# A nanobody interface with a TetR family regulator

The starting design is a 114-residue nanobody set against the helices of a TetR family transcriptional regulator from Chloroflexota.

Target sequence: MGKRRWLNCELVIGRAMVMADAAGSATAVSLTALAESLDVRALSLYNHVASLEDLQHGMAVAGVRLLLDELRVAAVGLVARPSLEAMAHAYGHFAHNHPGIYPLTVRAPEPDDAELGMLAQELV

Starting nanobody: QVQLVESGGGLVQAEGSLRLSCLVSGDIDYALAIGWYRQAPGKQREFVARITVVSKIDYADSVRGRFTISKDNSKKTLYLQMGSLQPEDTAVYYCRLLSLSSYWGQGTQVTVSS

Here is the predicted structure of the unmutated complex.
Amino acid sequence: MGKRRWLNCELVIGRAMVMADAAGSATAVSLTALAESLDVRALSLYNHVASLEDLQHGMAVAGVRLLLDELRVAAVGLVARPSLEAMAHAYGHFAHNHPGIYPLTVRAPEPDDAELGMLAQELV
Amino acid sequence: QVQLVESGGGLVQAEGSLRLSCLVSGDIDYALAIGWYRQAPGKQREFVARITVVSKIDYADSVRGRFTISKDNSKKTLYLQMGSLQPEDTAVYYCRLLSLSSYWGQGTQVTVSS
């Protein structure tokens, strides 16, 4: 059957995150490798990401959102110290399960205040 | 914009089974996580199960061994097979897709009679 995919930014970033975690490092993800994985020409990726740096920024933002989701789910219905302990365990679990993505969330370029504000609001 | 539509809820006797479906308006291949949450009357919404971008599956302790989450990317559908249902499983069940934004469905009611 046809293997051609409709590209969008979410597919590009999502595949890159899978590749990074599968390899245990984001350095396994280049625009060339990503294009090969998606079965598209590398030029097609530039319609969705401007550069490798832009891709890594998108992966980092998405990774932070996933981490915040894990923390929020872990803390639901808890308050005070139990909430903090649950979040600490979830944080460690995330770092273990996402070895390619996790370093990007720690070493990411500073996102703008609007991006951080939106992500931080999901923690409440 | 992504839309999620849950179905398959209903009334079932204790120890019974139900299968929930969640149809996604977008391609779920790019989901960072997709999963199920539930909310019983008067309680906070709680996690049930999820599939992450690397196909890791997590369950809440209360459903582990009784519920099975799965997905079919070609049908853009997430499933929850619920077995050994108990009255405590009565809730509205919500599908959630996490991508660059968080998307929720409208929910489907599951009622387990004793």
């Amino acid at each position: 059957m046809g293997k051609r995919r409709w590209l969008n930014c979410e597919l590009v970033i999502g595949r890159a995150m899978v590749m990074a975690d599968a390899a245990g490092s984001a350095t396994a993800v280049s625009l060339t490798a990503l294009a090969e994985s998606l079965d598209v020409r590398a030029l097609s990726l530039y319609n969705h990401v401007a550069s490798l740096e832009d891709l890594q920024h998108g992966m980092a933002v998405a990774g932070v959102r996933l981490l915040l989701d894990e923390l929020r789910v872990a803390a639901v219905g808890l308050v005070a110290r139990p909430s903090l302990e649950a979040m600490a365990h979830a944080y460690g679990h995330f770092a273990h399960n996402h070895p390619g993505i996790y370093p990007l969330t720690v070493r990411a370029p500073e996102p703008d205040d609007a991006e951080l504000g939106m992500l931080a609001q999901e923690l409440v | 914009q992504v839309q999620l539509v849950e179905s398959g809820g209903g009334l079932v006797q204790a120890e019974g089974s139900l299968r929930l479906s969640c149809l996604v308006s977008g391609d779920i291949d790019y989901a960072l996580a997709i999963g199920w949450y539930r909310q019983a009357p008067g309680k906070q919404r709680e996690f049930v199960a999820r599939i992450t971008v690397v196909s890791k599956i997590d369950y809440a302790d209360s459903v582990r061994g009784r519920f099975t989450i799965s997905k079919d990317n070609s049908k853009k559908t997430l499933y929850l097979q619920m077995g050994s249902l108990q009255p405590e499983d009565t809730a509205v069940y919500y599908c959630r897709l996490l991508s660059l934004s968080s998307y929720w469905g409208q929910g489907t009611q599951v009622t387990v009679s004793s």

Numbering runs sequentially along each chain, without an antibody scheme. Tyr30 and Leu32 in CDR1 rest against target Leu11 and Met17, respectively, and Val53 in CDR2 meets target Val18. In CDR3, Arg96 forms a salt bridge with target Asp69, Leu98 lies against target Leu66, and Leu100 covers target Glu10 and Ile13.

All structures here are modeled, so every effect on binding is a prediction. Each variant is made from, and compared with, the best design so far, called the template.

## CDR3 and the neighboring loops

Ser99→Val ranks about level with the template. Valine touches target Glu10, whereas serine had no stable partner, but nonpolar contact with this charged residue appears to add little. Ser99 stays.

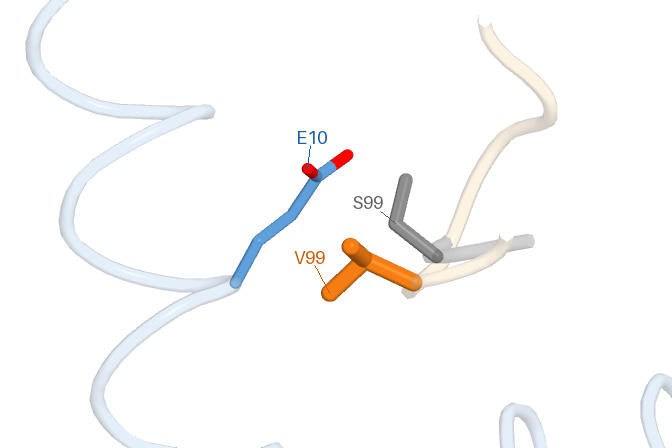
Ser99→Val beside target Glu10, with the old side chain gray, the new one orange and target residues blue. Each close-up shows one of several predicted models, with close polar atoms joined by dashes; the text counts only contacts that most of the models share.

Leu98→His underperforms in silico. Leucine made a hydrophobic contact with target Leu66, and the variant cannot be placed reliably. A flat, polar ring is probably a poorer partner for that aliphatic side chain.

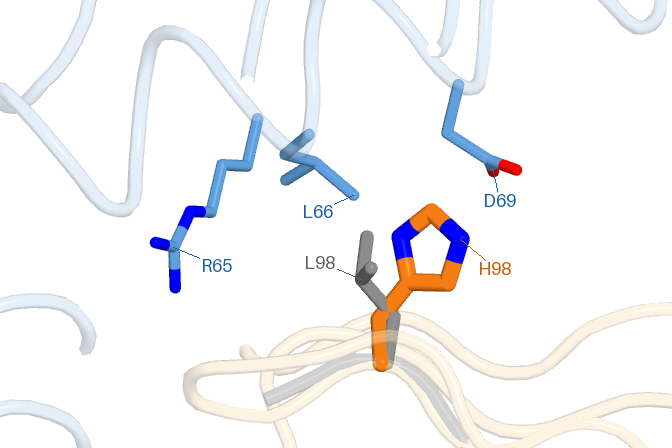
Leu98→His laid onto the template's pose, with target Arg65, Leu66 and Asp69.

Arg50→Phe/Arg96→Tyr ranks far worse, and its binding geometry is uncertain. Arg50 had no lasting contact, while Arg96 paired with target Asp69. Losing that charge pair is a plausible cause, although the two mutations cannot be separated.

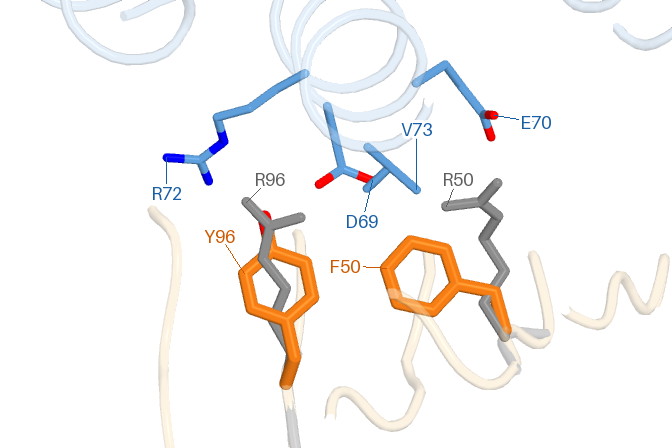
Arg50→Phe/Arg96→Tyr laid onto the template's pose, with target Asp69, Glu70, Arg72 and Val73.

With Leu32→Asp, the nanobody is expected to be a much weaker binder. Leucine lay against target Met17, and no dependable arrangement emerges with aspartate. Burying a carboxylate against methionine would cost hydration without supplying a countercharge.

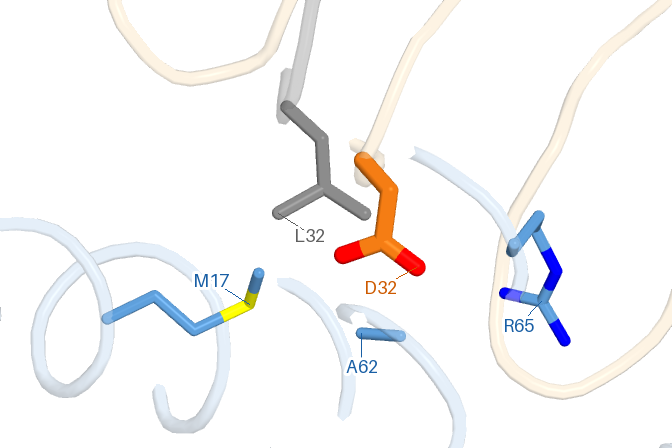
Leu32→Asp with target Met17, Ala62 and Arg65.

## CDR2 and its surroundings

Asp58→Ser leaves the ranking essentially unchanged. Aspartate had no regular partner; serine grazes target Asn97, and nanobody Lys56 gains a hydrogen bond to target His96. These peripheral additions bring no clear benefit, and Asp58 stays.

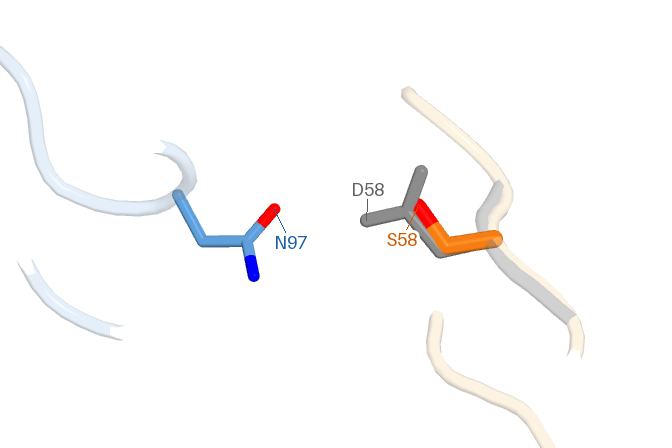
Asp58→Ser near target Asn97, with the template laid onto the new pose.

Arg50→Tyr/Arg96→Gln underperforms heavily in silico, with no trustworthy placement. Glutamine can form hydrogen bonds but cannot reproduce the salt bridge to target Asp69. This again suggests a need for charge at 96, though Arg50 may matter despite lacking a stable contact.

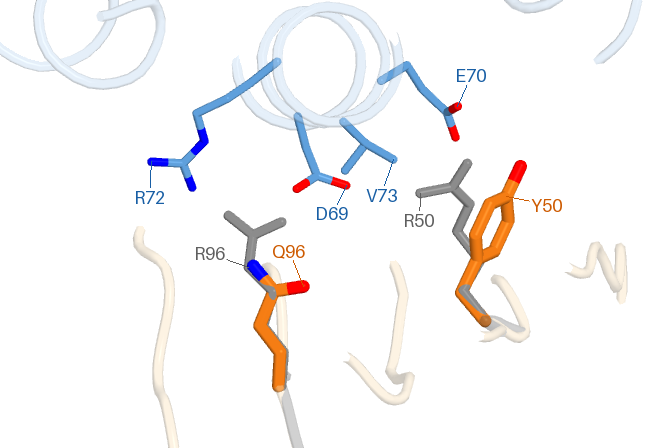
Arg50→Tyr/Arg96→Gln laid onto the template's pose, with target Asp69, Glu70, Arg72 and Val73.

Val53→Glu/Lys56→Met ranks worse. Valine sat against target Val18 and lysine only brushed target Asn97; the variant's position is unresolved. Glutamate may suit neither Val18 nor the target's nearby acidic Asp21, but the methionine could also contribute.

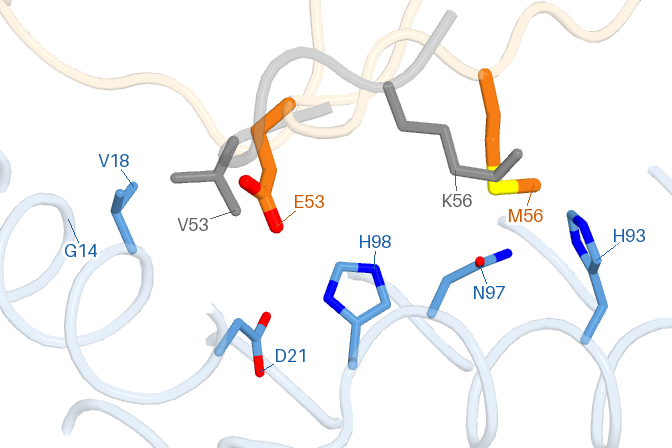
Val53→Glu/Lys56→Met with target Val18, Asp21, Asn97 and His98.

## The target surface from Glu10 to Val18

Leu100→Ile outperforms the template in silico. Isoleucine keeps the contacts with target Glu10 and Ile13 and adds target Ala62, while nanobody Lys56 settles against target His96. Branching closer to the backbone may fit this site more snugly. The variant becomes the template.

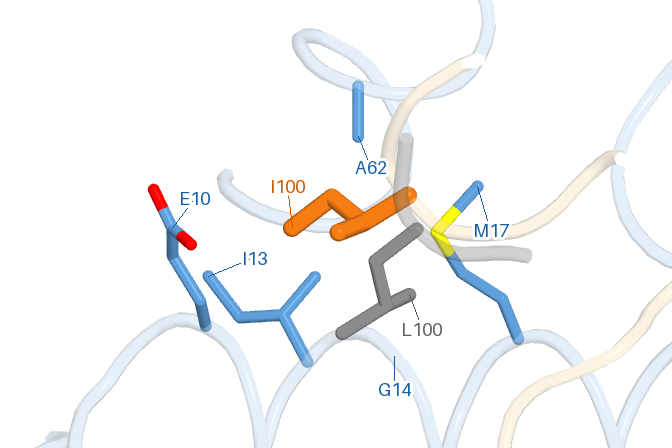
Leu100→Ile with target Glu10, Ile13 and Ala62, the previous template laid onto the new pose.

Tyr30→Leu is expected to give a stronger binder. Tyrosine met target Leu11 and Gly14; leucine keeps Leu11 and takes up Arg15, perhaps fitting better along that arginine's hydrocarbon stem. Although nanobody Ile100 loses target Ala62, Leu30 is carried forward with it.

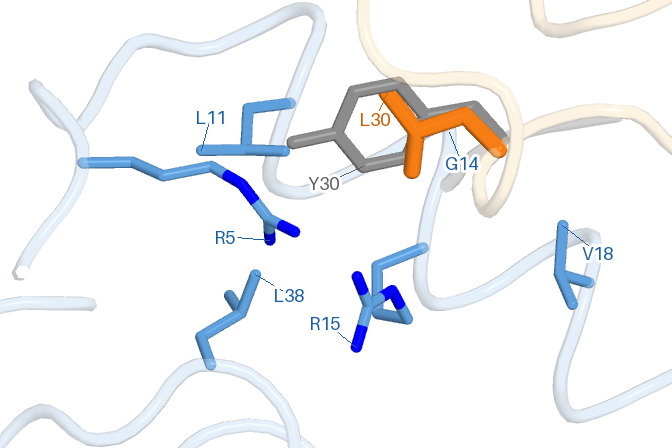
Tyr30→Leu with target Leu11, Gly14, Arg15 and Val18.

Ile100→Arg ranks much worse. Isoleucine covered target Glu10, Ile13 and Met17. Arginine instead forms salt bridges with target Glu10 and Glu115 in a different pose, close to the like charge of target Arg65. The new ion pairs apparently cannot replace the nonpolar fit.

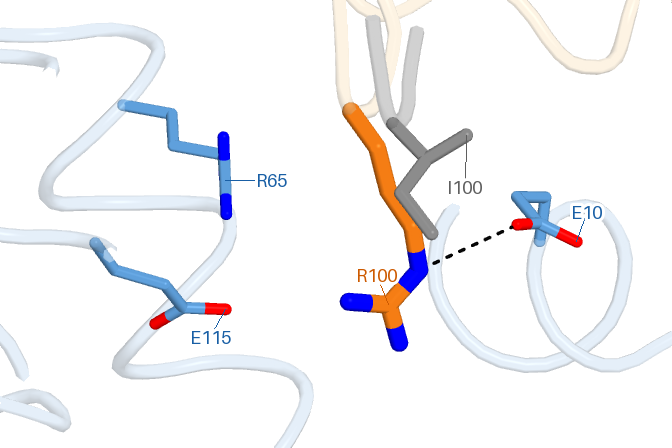
Ile100→Arg with target Glu10, Arg65 and Glu115, the template laid onto the new pose.

Leu30→Ile underperforms in silico. The side chain keeps target Arg15 but trades Leu11 for Gly14. Nanobody Asp29 gains a backbone hydrogen bond to target Arg15, Ile100 exchanges target Met17 for Ala62, and Ser102 loses its hydrogen bond to target Asp69. Since tyrosine also reached Leu11, leucine's advantage may lie in touching Leu11 and Arg15 together.

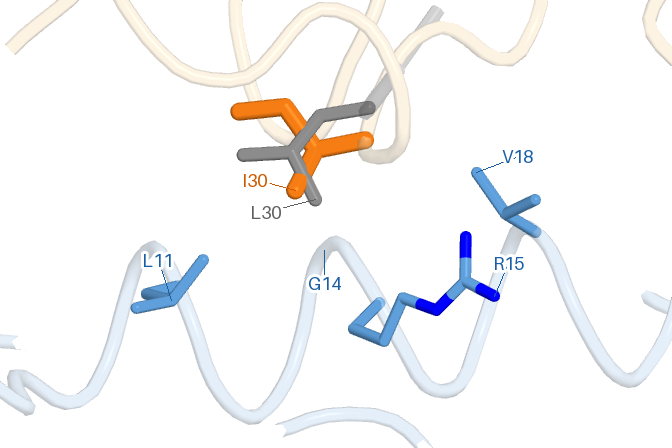
Leu30→Ile with target Leu11, Gly14, Arg15 and Val18.

For Asp29→Trp, the prediction is a much weaker binder. Aspartate only skimmed target Arg15 and Val18, and tryptophan finds no consistent partner. Nanobody Leu30 loses target Leu11 and Ile100 loses target Met17, suggesting that position 29 helps arrange the contacts around it.

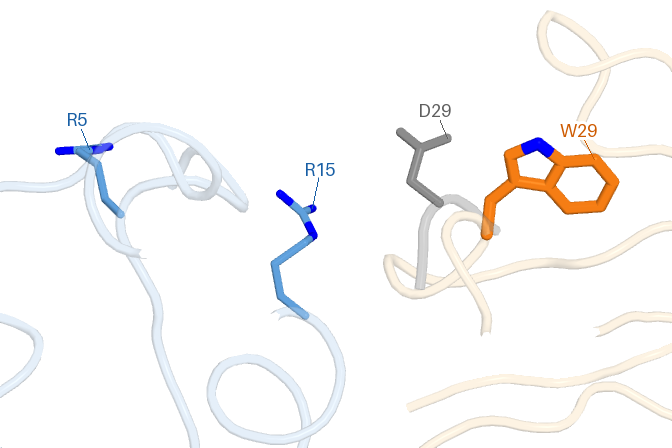
Asp29→Trp with target Arg5 and Arg15.

## The target surface around Leu66, Asp69 and Asn97

Thr52→Leu/Ser102→Gly ranks better. Leucine reaches target Asn97, where threonine had no stable contact. Glycine gives up serine's hydrogen bond to target Asp69 and only lightly meets it and Leu66, while nanobody Ile100 shifts from target Met17 to Ala62. Added contact or backbone freedom could explain the gain. Neither mutation is tested alone, and both enter the template.

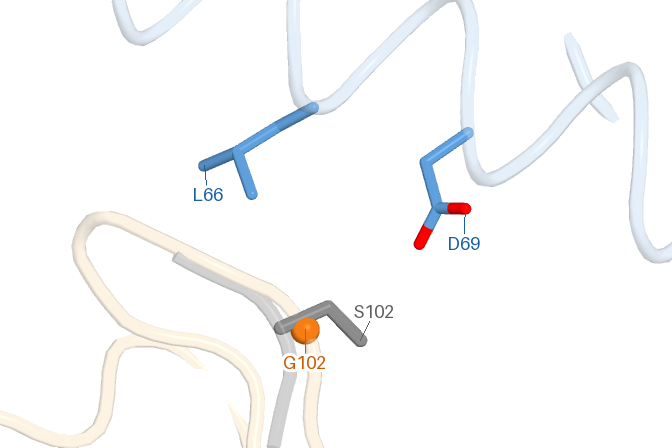
Ser102→Gly with target Leu66 and Asp69.

Asp29→Met/Gly102→Arg underperforms by a wide margin in silico. Methionine skims target Arg15 and Val18 as aspartate did. Arg102 forms a salt bridge with target Asp69, but Arg96 loses its own. Nanobody Ile100 regains target Met17, while framework Gln44 and Trp104 lose target Leu78 and Val73. The arginines may compete, though losing Asp29 could also be responsible.

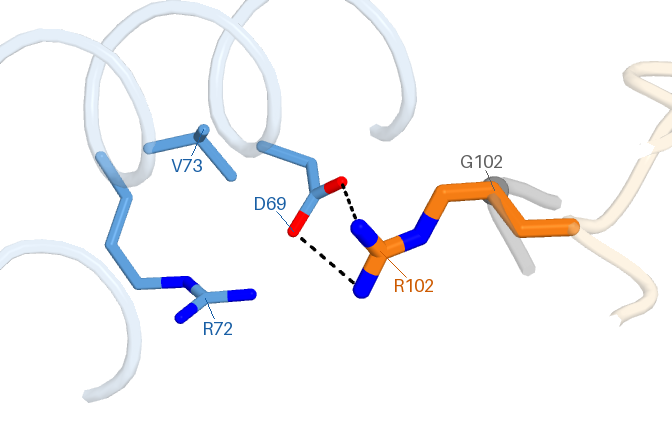
Gly102→Arg with target Asp69, Arg72 and Val73.

Leu32→Phe/Arg96→Ser is expected to be a far weaker binder and has no reliable placement. In the template, Leu32 touches target Met17 and Val18, and Arg96 bridges target Asp69 and Glu70. Phenylalanine may crowd its site and serine cannot supply the charge, so either could account for the decline.

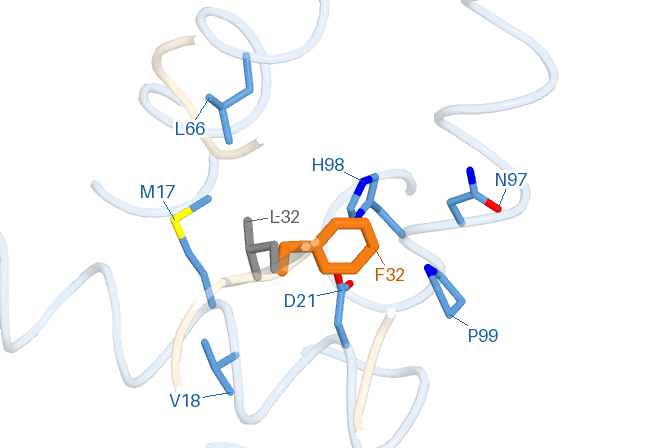
Leu32→Phe laid onto the template's pose, with target Met17, Val18, Asp21 and Leu66.

## CDR1 and the adjoining CDR3 residues

Ala31→Tyr/Ser101→Lys ranks worse. Like their predecessors, tyrosine only grazes target Val18 and lysine only grazes target Leu66. Nanobody Leu30 meanwhile loses target Leu11, so the added bulk seems to disturb an existing contact without making a substantial new one.

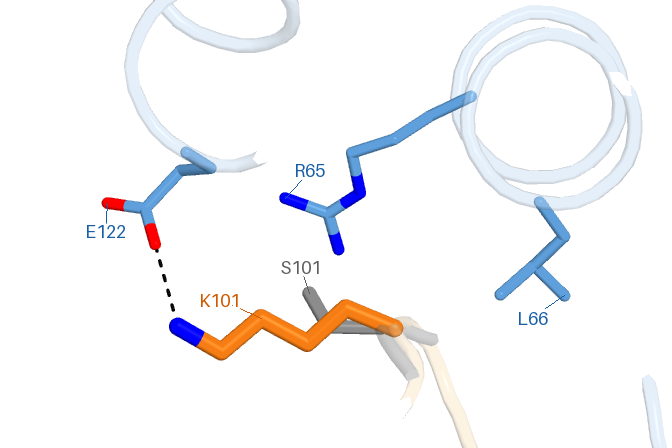
Ser101→Lys with target Arg65, Leu66 and Glu122.

Asp29→Pro underperforms sharply in silico, leaving the complex poorly defined. Proline may distort CDR1. It also shares with tryptophan and methionine the loss of a negative charge near target Arg15, which could matter even though aspartate's direct contact is slight.

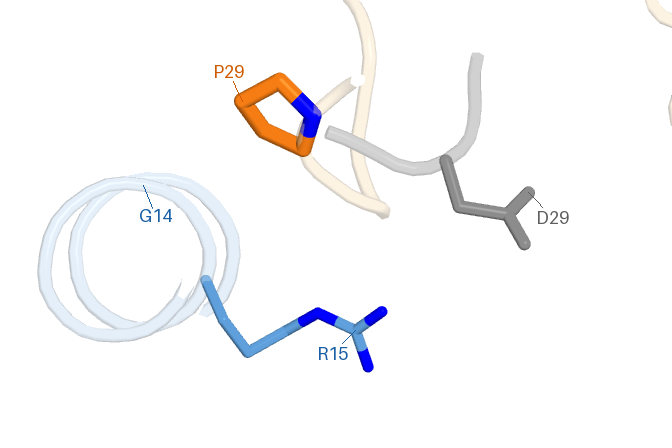
Asp29→Pro laid onto the template's pose, with target Gly14 and Arg15.

Ala33→Phe is expected to be a much weaker binder. Alanine just reaches target His98, and phenylalanine adds only a glancing contact with target Glu70. These contacts do not explain so large a decline.

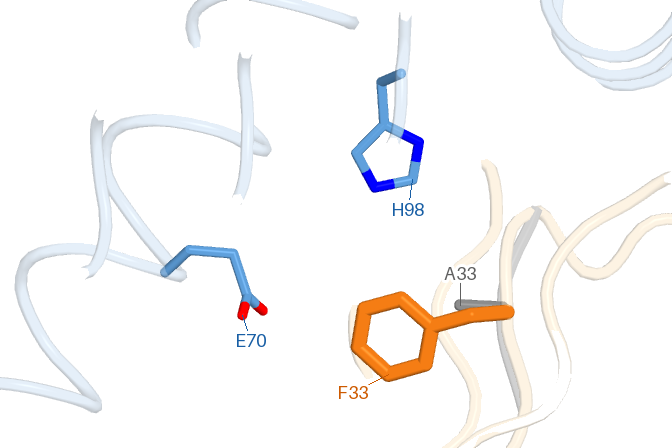
Ala33→Phe with target Glu70 and His98.

Leu32→Pro/Leu98→Ile ranks far worse, and the nanobody adopts a different pose. Proline keeps target Met17 but loses Val18, while isoleucine touches target Arg65 and Asp69 as well as Leu66. Both mutations restrict the backbone and might reshape their loops, but their effects are not separable.

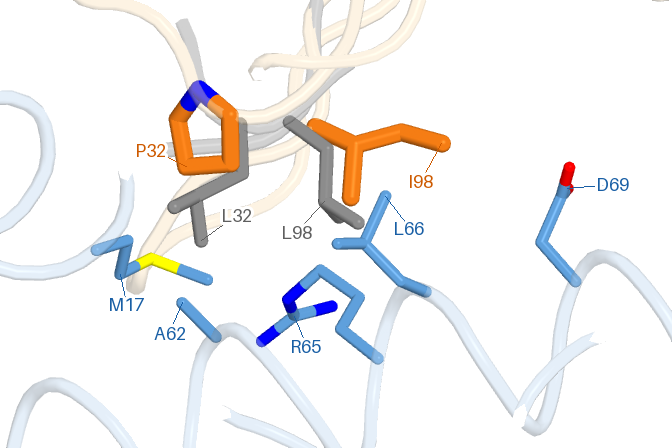
Leu32→Pro/Leu98→Ile with target Met17, Arg65, Leu66 and Asp69, the template laid onto the new pose.

## The complete interface

The best design carries Tyr30→Leu/Thr52→Leu/Leu100→Ile/Ser102→Gly. It ranks far better than the starting nanobody, and its interface is predicted with confidence.

Final nanobody: QVQLVESGGGLVQAEGSLRLSCLVSGDIDLALAIGWYRQAPGKQREFVARILVVSKIDYADSVRGRFTISKDNSKKTLYLQMGSLQPEDTAVYYCRLLSISGYWGQGTQVTVSS

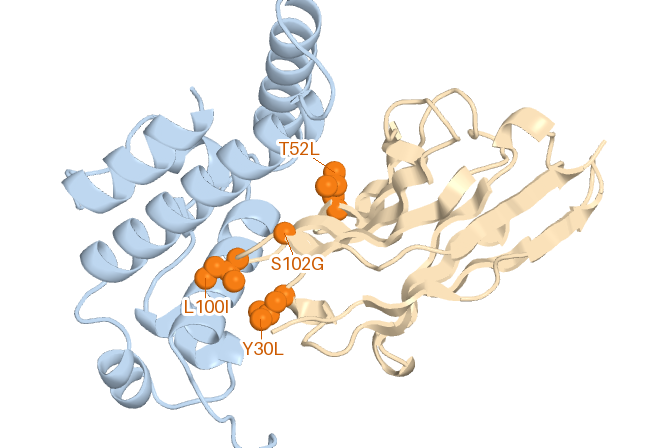
The final complex, with the target pale blue, the nanobody pale orange and side chains that differ from the start as orange spheres.

The predictions favor medium-sized aliphatic side chains across this target's helices: Leu30 against target Leu11 and Arg15, Leu32 against Met17 and Val18, Leu98 against Leu66, and Ile100 against Glu10, Ile13 and Ala62. Shape matters, since leucine is preferred at 30 and isoleucine at 100.

They also favor retaining Arg96 opposite target Asp69 and Glu70, although it is never mutated alone, and Asp29 near target Arg15. Leu52, against target Asn97, and Gly102 are supported as a pair. Nanobody Val53 and Val54 extend the interface over target Asp21 and Ala22, while framework Gln44 and Trp104 meet target Leu78 and Val73.

The models disfavor aspartate at 32, arginine at 100, histidine at 98, bulk at 33, and tryptophan or proline at 29. Additional salt bridges are not worth pursuing where they displace the nonpolar contacts or the existing Arg96 pairing.